Nanobody design against a Rap1a immunity protein domain-containing protein

The target was a Rap1a immunity protein domain-containing protein from Rhodobacterales.

Target sequence: MAVTGLAICPQVSLAEGFTGKDFSAWPVESQDSFIQTSVTMAGVVLTQLQPEKSTCIDKWYIGEGRRAERDAYIRETIIAYSNFHPSGTLLAILVEACGSLK

Starting nanobody, numbered sequentially along the chain: QVQLVESGGGLVQAGDSLTLSCAASGRTISNYHMGWFRQHPGKEREFVASIGSVTGRTYYADSVKGRFTISRDDVKNMVYLQMNSLKPEDTAVYYCAAIPLPRRYGGGRLYDYWGQGTQVTVSS

Backbone model:
């Protein structure tokens, strides 16, 4: 997560957040665990708030036997957005797959 | 918008090798997660291999690991699937896929782009 500086000190904090670059340095098992846990948490949270989005996420991520390919896609996308927080990148993926989470 | 055209399929014997090609046009593939899928008659498409746009890292279904190799050439706008030690179980229509990186601020659905497919038939 990039933290934009305050008005008095506008310099972007370049090294303070967890980024795709940091994620890319993790063992593959840790990358996989992060992805699985994050998608699962999004689904759990949405079960009470927007259950149709939770159903869509399950179908997109687990359905049609594409789980392994989704893991690869999510991993590679997080790495491609190396200066952004991996949770933010993952959220962008889910929003584009299943629509806005309001 | 990217268009994908697969080629290189055909009839081969078990144990043979075959190279599939995927020619992309309309846009460069440099920002796309590229992949190969296959579809057996009466079944849903299944994942075969993919390759990352930035890292070039490759991913394979367990059934093809060690036999198939995916590669990309972003200058030629091409993706390849080298298939070695082919088995009758590899008989399928093979599809090239391009999956774009998401927009950071939303505004649309992810749209997988697919070719029309190329038939690979492996006889025993």
């Amino acid at each position: 997560m990039a933290v934009t500086g305050l008005a008095i000190c506008p310099q972007v904090s370049l090294a303070e957040g967890f980024t795709g670059k940091d994620f890319s340095a993790w063992p593959v098992e840790s990358q996989d665990s992060f992805i699985q846990t994050s998608v699962t948490m999004a689904g759990v949270v949405l079960t009470q708030l927007q259950p149709e989005k939770s159903t869509c996420i399950d179908k997109w991520y687990i359905g049609e036997g594409r789980r392994a390919e989704r893991d690869a896609y999510i991993r590679e996308t997080i790495i491609a957005y190396s200066n952004f927080h991996p949770s933010g990148t993952l959220l962008a993926i889910l929003v584009e797959a299943c629509g806005s989470l309001k | 918008q990217v268009q994908l055209v697969e080629s290189g399929g055909g009839l081969v014997q078990a144990g043979d090798s075959l190279t599939l090609s995927c020619a992309a046009s309309g846009r460069t593939i440099s920002n796309y997660h590229m992949g190969w899928f296959r579809q057996h008659p009466g079944k849903e498409r299944e994942f075969v291999a993919s390759i990352g746009s930035v890292t070039g890292r490759t991913y394979y279904a367990d059934s093809v690991k060690g036999r198939f190799t995916i590669s990309r050439d972003d200058v030629k706008n091409m993706v390849y699937l080298q298939m070695n030690s082919l088995k009758p179980e590899d008989t399928a229509v093979y599809y090239c896929a391009a999956i774009p990186l998401p927009r950071r601020y939303g505004g649309g659905r992810l749209y997988d782009y697919w070719g029309q497919g190329t038939q690979v038939t492996v006889s025993s």

All structures and effects described here came from computation, and none was measured experimentally.

1. The first round combined Thr55Asp in the nanobody's CDR2 with Leu101Ile in CDR3. Thr55 had hydrogen-bonded to target Glu76, and Leu101 had rested against target Thr77 and Ala80. The pair was predicted to weaken binding greatly, so the starting design remained the reference, the best design so far. No reliable complex emerged, though repulsion between the new aspartate and Glu76 was a plausible cause.

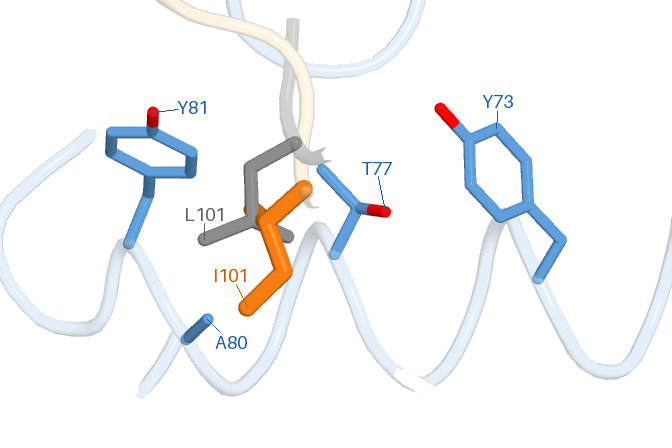
Leu101Ile beside target Tyr73, Thr77, Ala80 and Tyr81, with the old side chain gray, the new one orange and target residues blue. In every panel, a dashed line is a polar contact in that particular model; some don't hold up in repeat predictions, and the text doesn't count them.

2. Tyr59Pro in CDR2 was paired with Pro102Ile in CDR3. Tyr59 had contacted target Ala72, Arg75 and Glu76, hydrogen-bonding to the last, while Pro102 had touched target Thr77, Tyr81, Ile93 and Glu96. Binding was predicted to strengthen, and this design became the reference. Pro59 sat against target Ala68 and Ala72. Ile102 met target Thr77, Ala92, Ile93 and Glu96, and its backbone gained a hydrogen bond to target Tyr73. Framework Arg45 also formed a salt bridge with target Glu64. Both new side chains may have suited these partly nonpolar helical surfaces, but their contributions could not be separated.

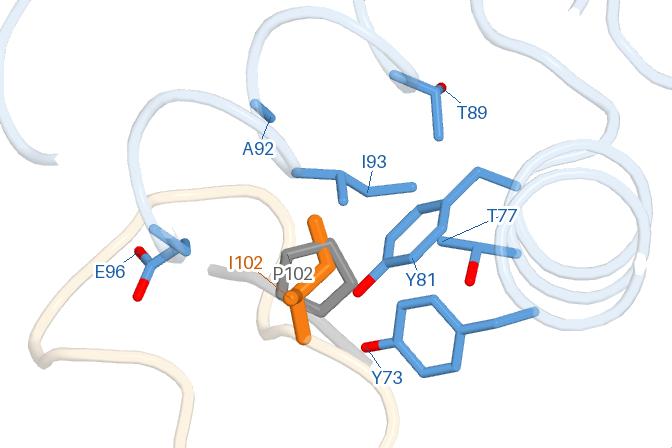
Pro102Ile among target Tyr73, Thr77, Tyr81, Ala92, Ile93 and Glu96.

3. Asn31Thr in CDR1 accompanied Arg104Gly in CDR3. Asn31 had made no lasting contact, whereas Arg104 had lain against target Tyr81 and Phe84. Predicted binding weakened sharply, and the reference was kept. The variant could not be placed with confidence; losing the arginine's packing and loosening the loop may both have contributed.

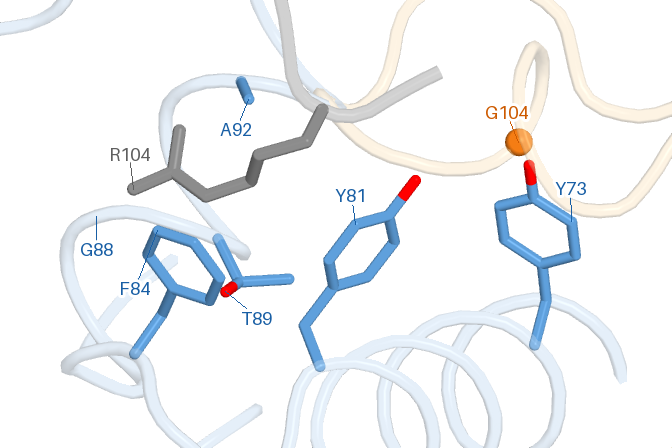
Arg104Gly laid onto the earlier pose, near target Tyr81, Phe84 and Gly88.

4. Pro59Trp was combined with Arg109Tyr and Leu110Tyr in CDR3. Pro59 had touched target Ala68 and Ala72, Arg109 had hydrogen-bonded to the backbone of target Glu96 and Ala97, and Leu110 had packed against target Tyr73, Glu96 and Ala97. These replacements were predicted to weaken binding severely and were dropped. With no dependable structure, crowding by three aromatic side chains was only a possible explanation.

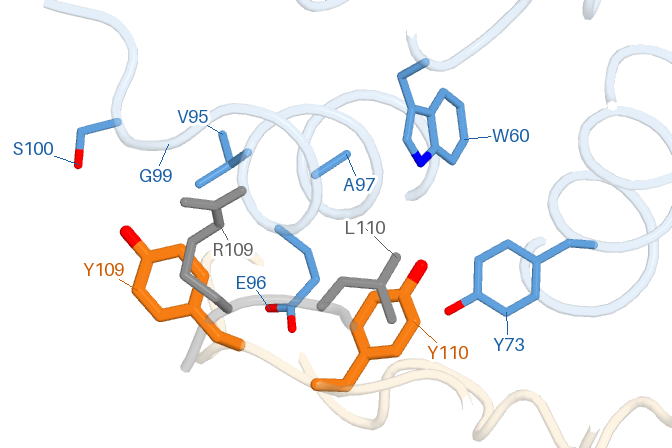
Arg109Tyr and Leu110Tyr with target Trp60, Tyr73, Glu96 and Ala97.

5. Asn31Thr and Arg104Gly returned alongside Tyr111Ser in CDR3. Of the old residues, only Arg104 had steadily touched the target, at Tyr81 and Phe84. The set was predicted to weaken binding, and the reference stood. Thr31 now reached target Thr77 and Tyr81, but Gly104 and Ser111 had no consistent partners. Binder Leu110 lost its packing and backbone hydrogen bond with target Glu96, which may have outweighed the gains.

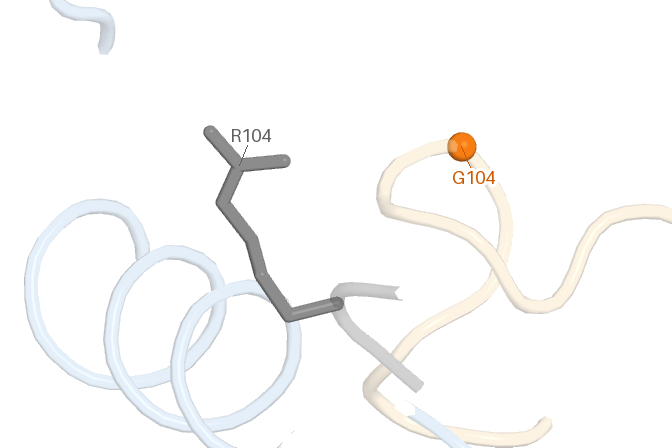
Arg104Gly with the old binder laid onto the new pose and no target residue close enough to draw.

6. Gly52Tyr in CDR2 was tested with Leu110Ile. Gly52 had only grazed target Glu76, while Leu110 had contacted target Tyr73, Glu96 and Ala97. Much weaker binding was predicted, and neither replacement was retained. The pose was uncertain. Tyrosine may have lacked room, or isoleucine's branch near the backbone may have disturbed CDR3.

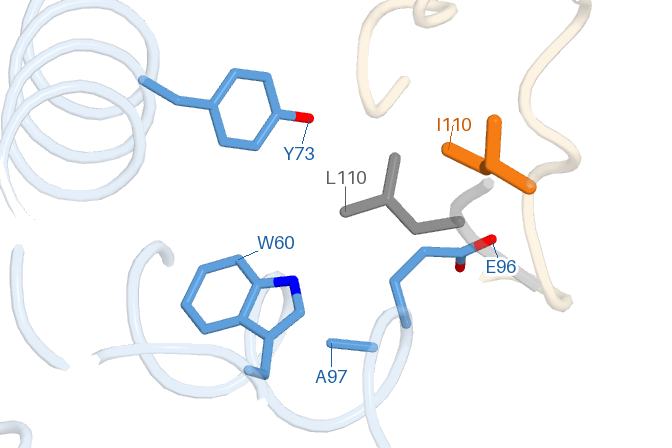
Leu110Ile beside target Trp60, Tyr73, Glu96 and Ala97.

7. Arg57Glu in CDR2 was joined by Leu110Tyr. Arg57 had lain against target Arg75 despite their like charges, and Leu110 against target Tyr73, Glu96 and Ala97. The pair was predicted to weaken binding greatly and was discarded. No credible complex showed why, although a poor fit at position 110 could have masked any benefit of reversing the charge.

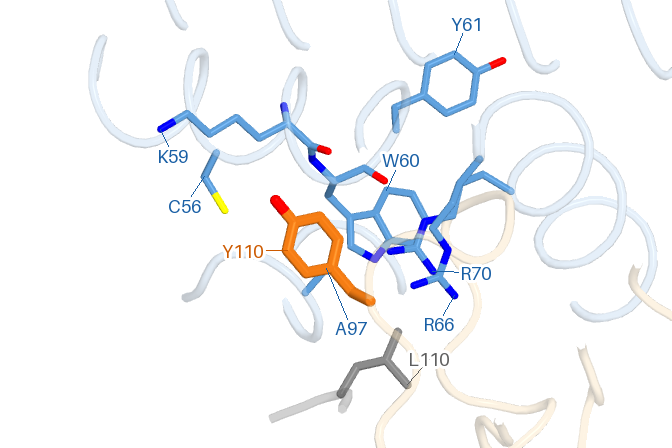
Leu110Tyr laid onto the earlier pose, near target Trp60, Arg66, Arg70 and Ala97.

8. Leu101Ile and Gly108Ser both altered CDR3. Leu101 had touched target Thr77, and Gly108 had just brushed target Glu96. Predicted binding fell far below that of the reference, which was kept. No trustworthy pose was found; either replacement might have restricted the shapes available to the loop.

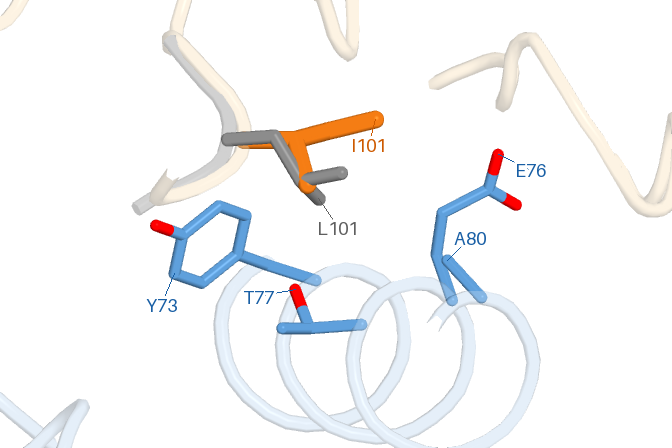
Leu101Ile with target Tyr73, Glu76, Thr77 and Ala80.

9. Arg57Lys and Pro59Phe both altered CDR2, where Arg57 had contacted target Arg75 and Pro59 had covered target Ala68 and Ala72. They were predicted to weaken binding substantially and were set aside. The complex was unresolved, but as in round 4, a large ring may have fitted poorly against the alanines.

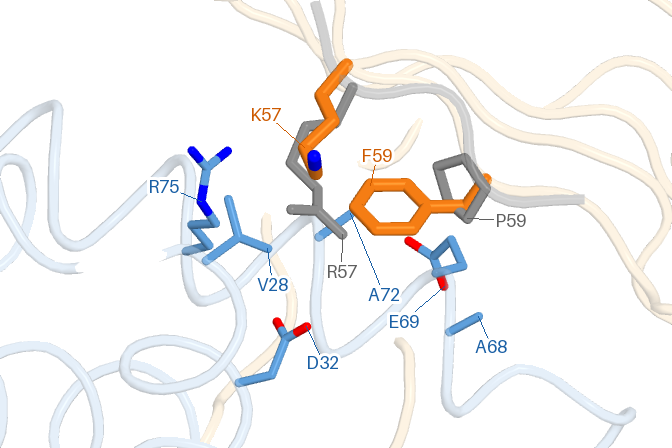
Pro59Phe and Arg57Lys laid onto the earlier pose, near target Asp32, Ala68, Ala72 and Arg75.

10. Arg109Tyr was paired with Leu110Ile. Both old residues had hydrogen-bonded to the backbone of target Glu96, and Leu110 had also packed against target Tyr73 and Ala97. A large weakening was predicted, leaving the reference unchanged. New contacts could not be assigned. Every variant replacing Leu110 had fared badly, suggesting a preference for leucine's shape, though each had carried other changes.

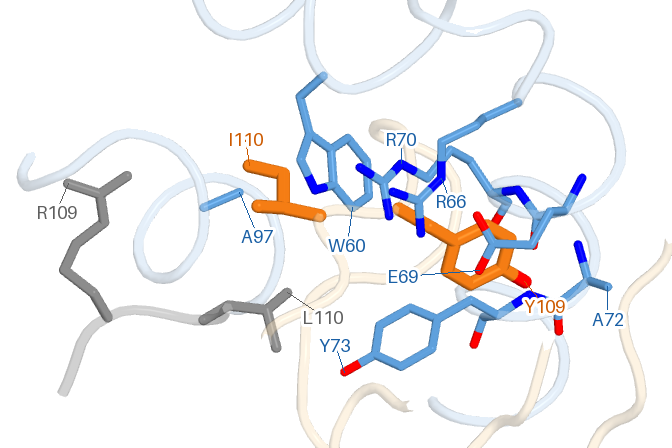
Leu110Ile and Arg109Tyr laid onto the earlier pose, near target Trp60, Tyr73 and Ala97.

11. His33Asp in CDR1 came with the reversion Pro59Tyr. His33 had touched target Glu69, Ala72 and Tyr73 and hydrogen-bonded to target Glu76; Pro59 had touched target Ala68 and Ala72. Binding was predicted to be far weaker, and the variant was rejected. Its placement was unreliable, but an aspartate between two target glutamates would probably have been repelled.

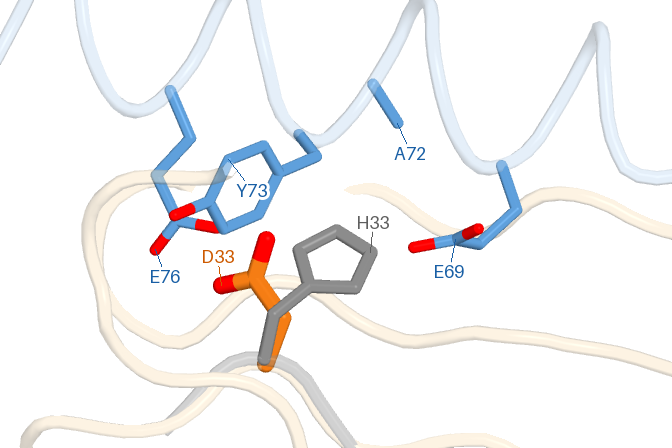
His33Asp laid onto the earlier pose, facing target Glu69, Ala72, Tyr73 and Glu76.

12. Asn31Thr and Arg104Gly were combined with Leu101Pro. Asn31 had lacked a steady partner, Leu101 had touched target Thr77, and Arg104 had contacted target Tyr81 and Phe84. The set was predicted to strengthen binding and became the reference. Thr31 made no lasting contact and Pro101 only skimmed target Tyr73, but the Gly104 backbone hydrogen-bonded to target Glu96, and binder Thr55 gained hydrogen bonds to target Glu76. Only Leu101Pro distinguished this design from round 3, so proline made the difference in this background, perhaps by stiffening CDR3 in a suitable shape.

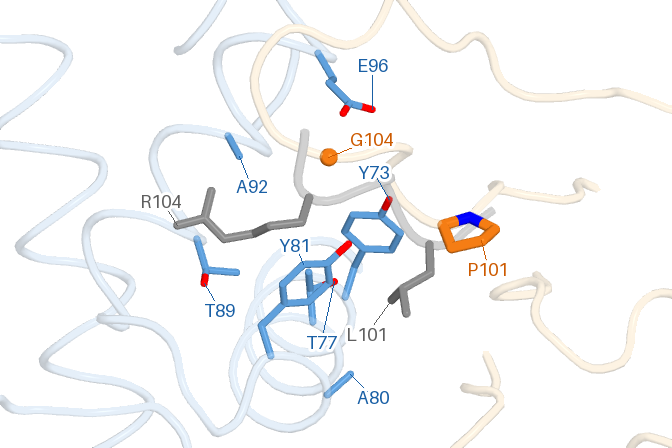
Arg104Gly and Leu101Pro among target Tyr73, Thr77, Tyr81 and Glu96.

13. Pro59Tyr was tried with Ile102Leu. Pro59 had rested on target Ala68 and Ala72, and Ile102 on target Thr77, Tyr81, Ile93 and Glu96. Predicted binding weakened greatly, so both replacements were abandoned. Tyr59 regained its hydrogen bond to target Glu76, and Leu102 packed much as isoleucine had, although its backbone bond moved from target Tyr73 to Tyr81. Binder Phe47 lost contacts with target Glu64 and Arg66, and binder Ser50 with target Glu69, suggesting that the framework edge of the interface had loosened.

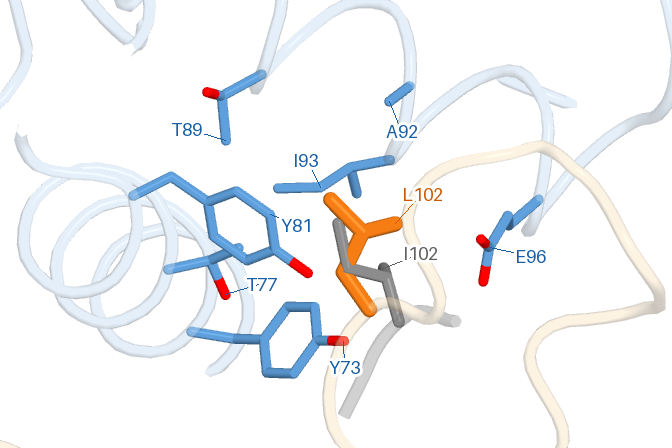
Ile102Leu among target Tyr73, Thr77, Tyr81, Ala92, Ile93 and Glu96.

14. Ser53Arg in CDR2 accompanied Arg103Gln in CDR3. The old residues had hydrogen-bonded through their backbones to target Glu76 and Glu96, respectively. Stronger binding was predicted, and the variant became the reference. Both bonds persisted, so the direct contacts did not explain the gain. It may have been indirect: binder His33 regained its hydrogen bond to target Glu76, binder Arg57 formed a salt bridge with target Asp32, and binder Leu110 met target Tyr73 again.

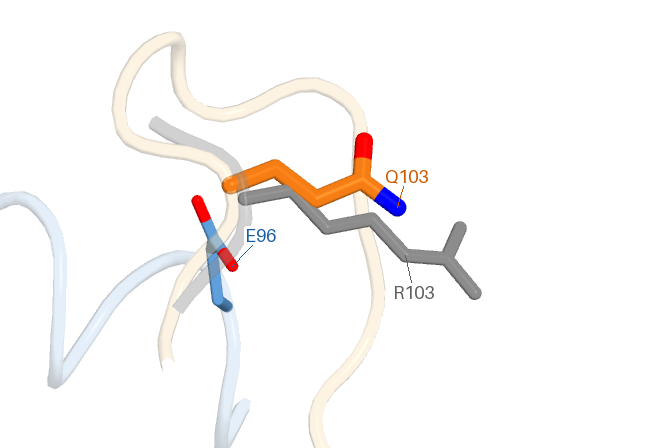
Arg103Gln beside target Glu96.

15. His33Phe was combined with Ile99Ser and Ile102Pro in CDR3. All three old residues had contacted target Tyr73; His33 had also bonded to target Glu76, and Ile102 had packed against target Thr77, Tyr81, Ile93 and Glu96. The set was predicted to weaken binding severely and was dropped. No convincing pose emerged, but losing histidine's hydrogen bond and two branched nonpolar side chains was a plausible cause.

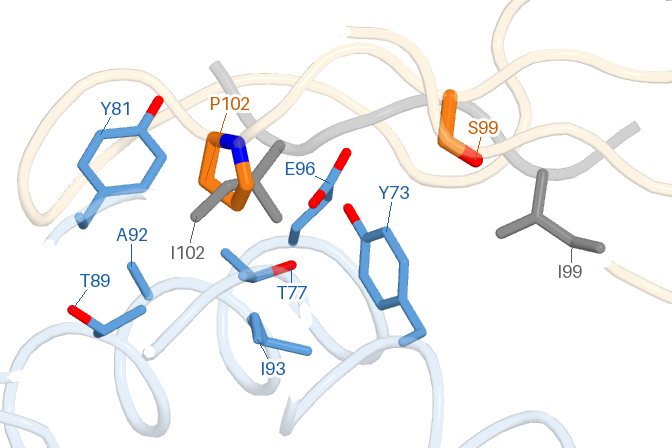
Ile102Pro and Ile99Ser with target Tyr73, Thr77, Tyr81, Ile93 and Glu96.

16. Ser50Arg in CDR2 was paired with Asp112Glu in CDR3. Ser50 had touched target Glu69, and Asp112 had formed a salt bridge with target Arg66. Far weaker binding was predicted, and the reference was retained. The geometry was uncertain. Although both charges complemented the target, the longer side chains may not have fitted.

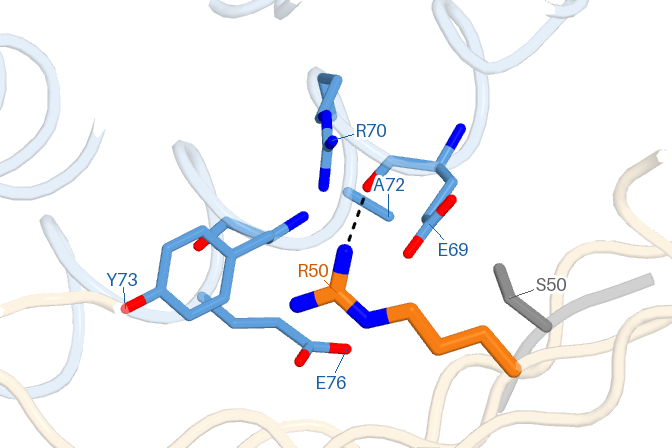
Ser50Arg near target Glu69, Arg70, Ala72, Tyr73 and Glu76.

The best design came from round 14 and carried Asn31Thr, Ser53Arg, Tyr59Pro, Leu101Pro, Pro102Ile, Arg103Gln and Arg104Gly. It was predicted to bind far more strongly than the starting nanobody, with a confidently modelled interface.

Final sequence: QVQLVESGGGLVQAGDSLTLSCAASGRTISTYHMGWFRQHPGKEREFVASIGRVTGRTPYADSVKGRFTISRDDVKNMVYLQMNSLKPEDTAVYYCAAIPPIQGYGGGRLYDYWGQGTQVTVSS

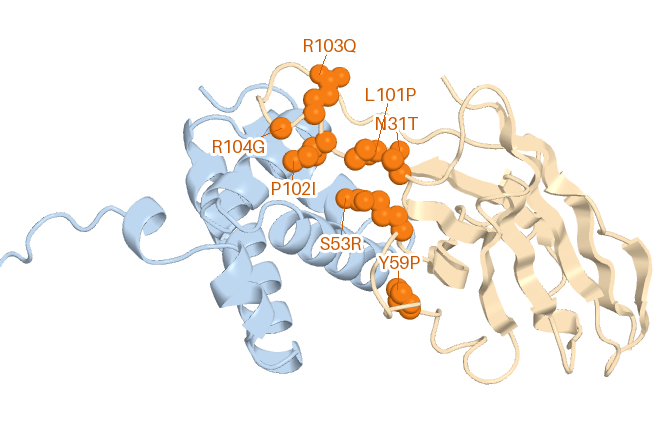
The whole final complex, with the target pale blue, the binder pale orange and side chains that differ from the start as orange spheres.

The predictions favored a binder with aliphatic CDR3 side chains on the target's helices: Ile99 and Leu110 against target Tyr73, and Ile102 between target Thr77, Tyr81 and Ile93. Backbone hydrogen bonds engaged target Glu76 from binder positions 53 to 55, and target Glu96 from positions 103, 104 and 110. Polar His33 also bonded to target Glu76, while compact Ser50 and Pro59 lay along the same helix. Framework Phe37 and Phe47 packed against target Arg66, and binder Arg45, Arg57 and Asp112 paired with target Glu64, Asp32 and Arg66, respectively.

The predictions disfavored acidic residues at binder positions 33, 55 and 57, bulky ones at 50 and 52, aromatics at 59, isoleucine at 101, Gly104 without Pro101, and the tested alternatives to Ile102 and Leu110. Because replacements were made in groups, most of these preferences remained inferences from combinations.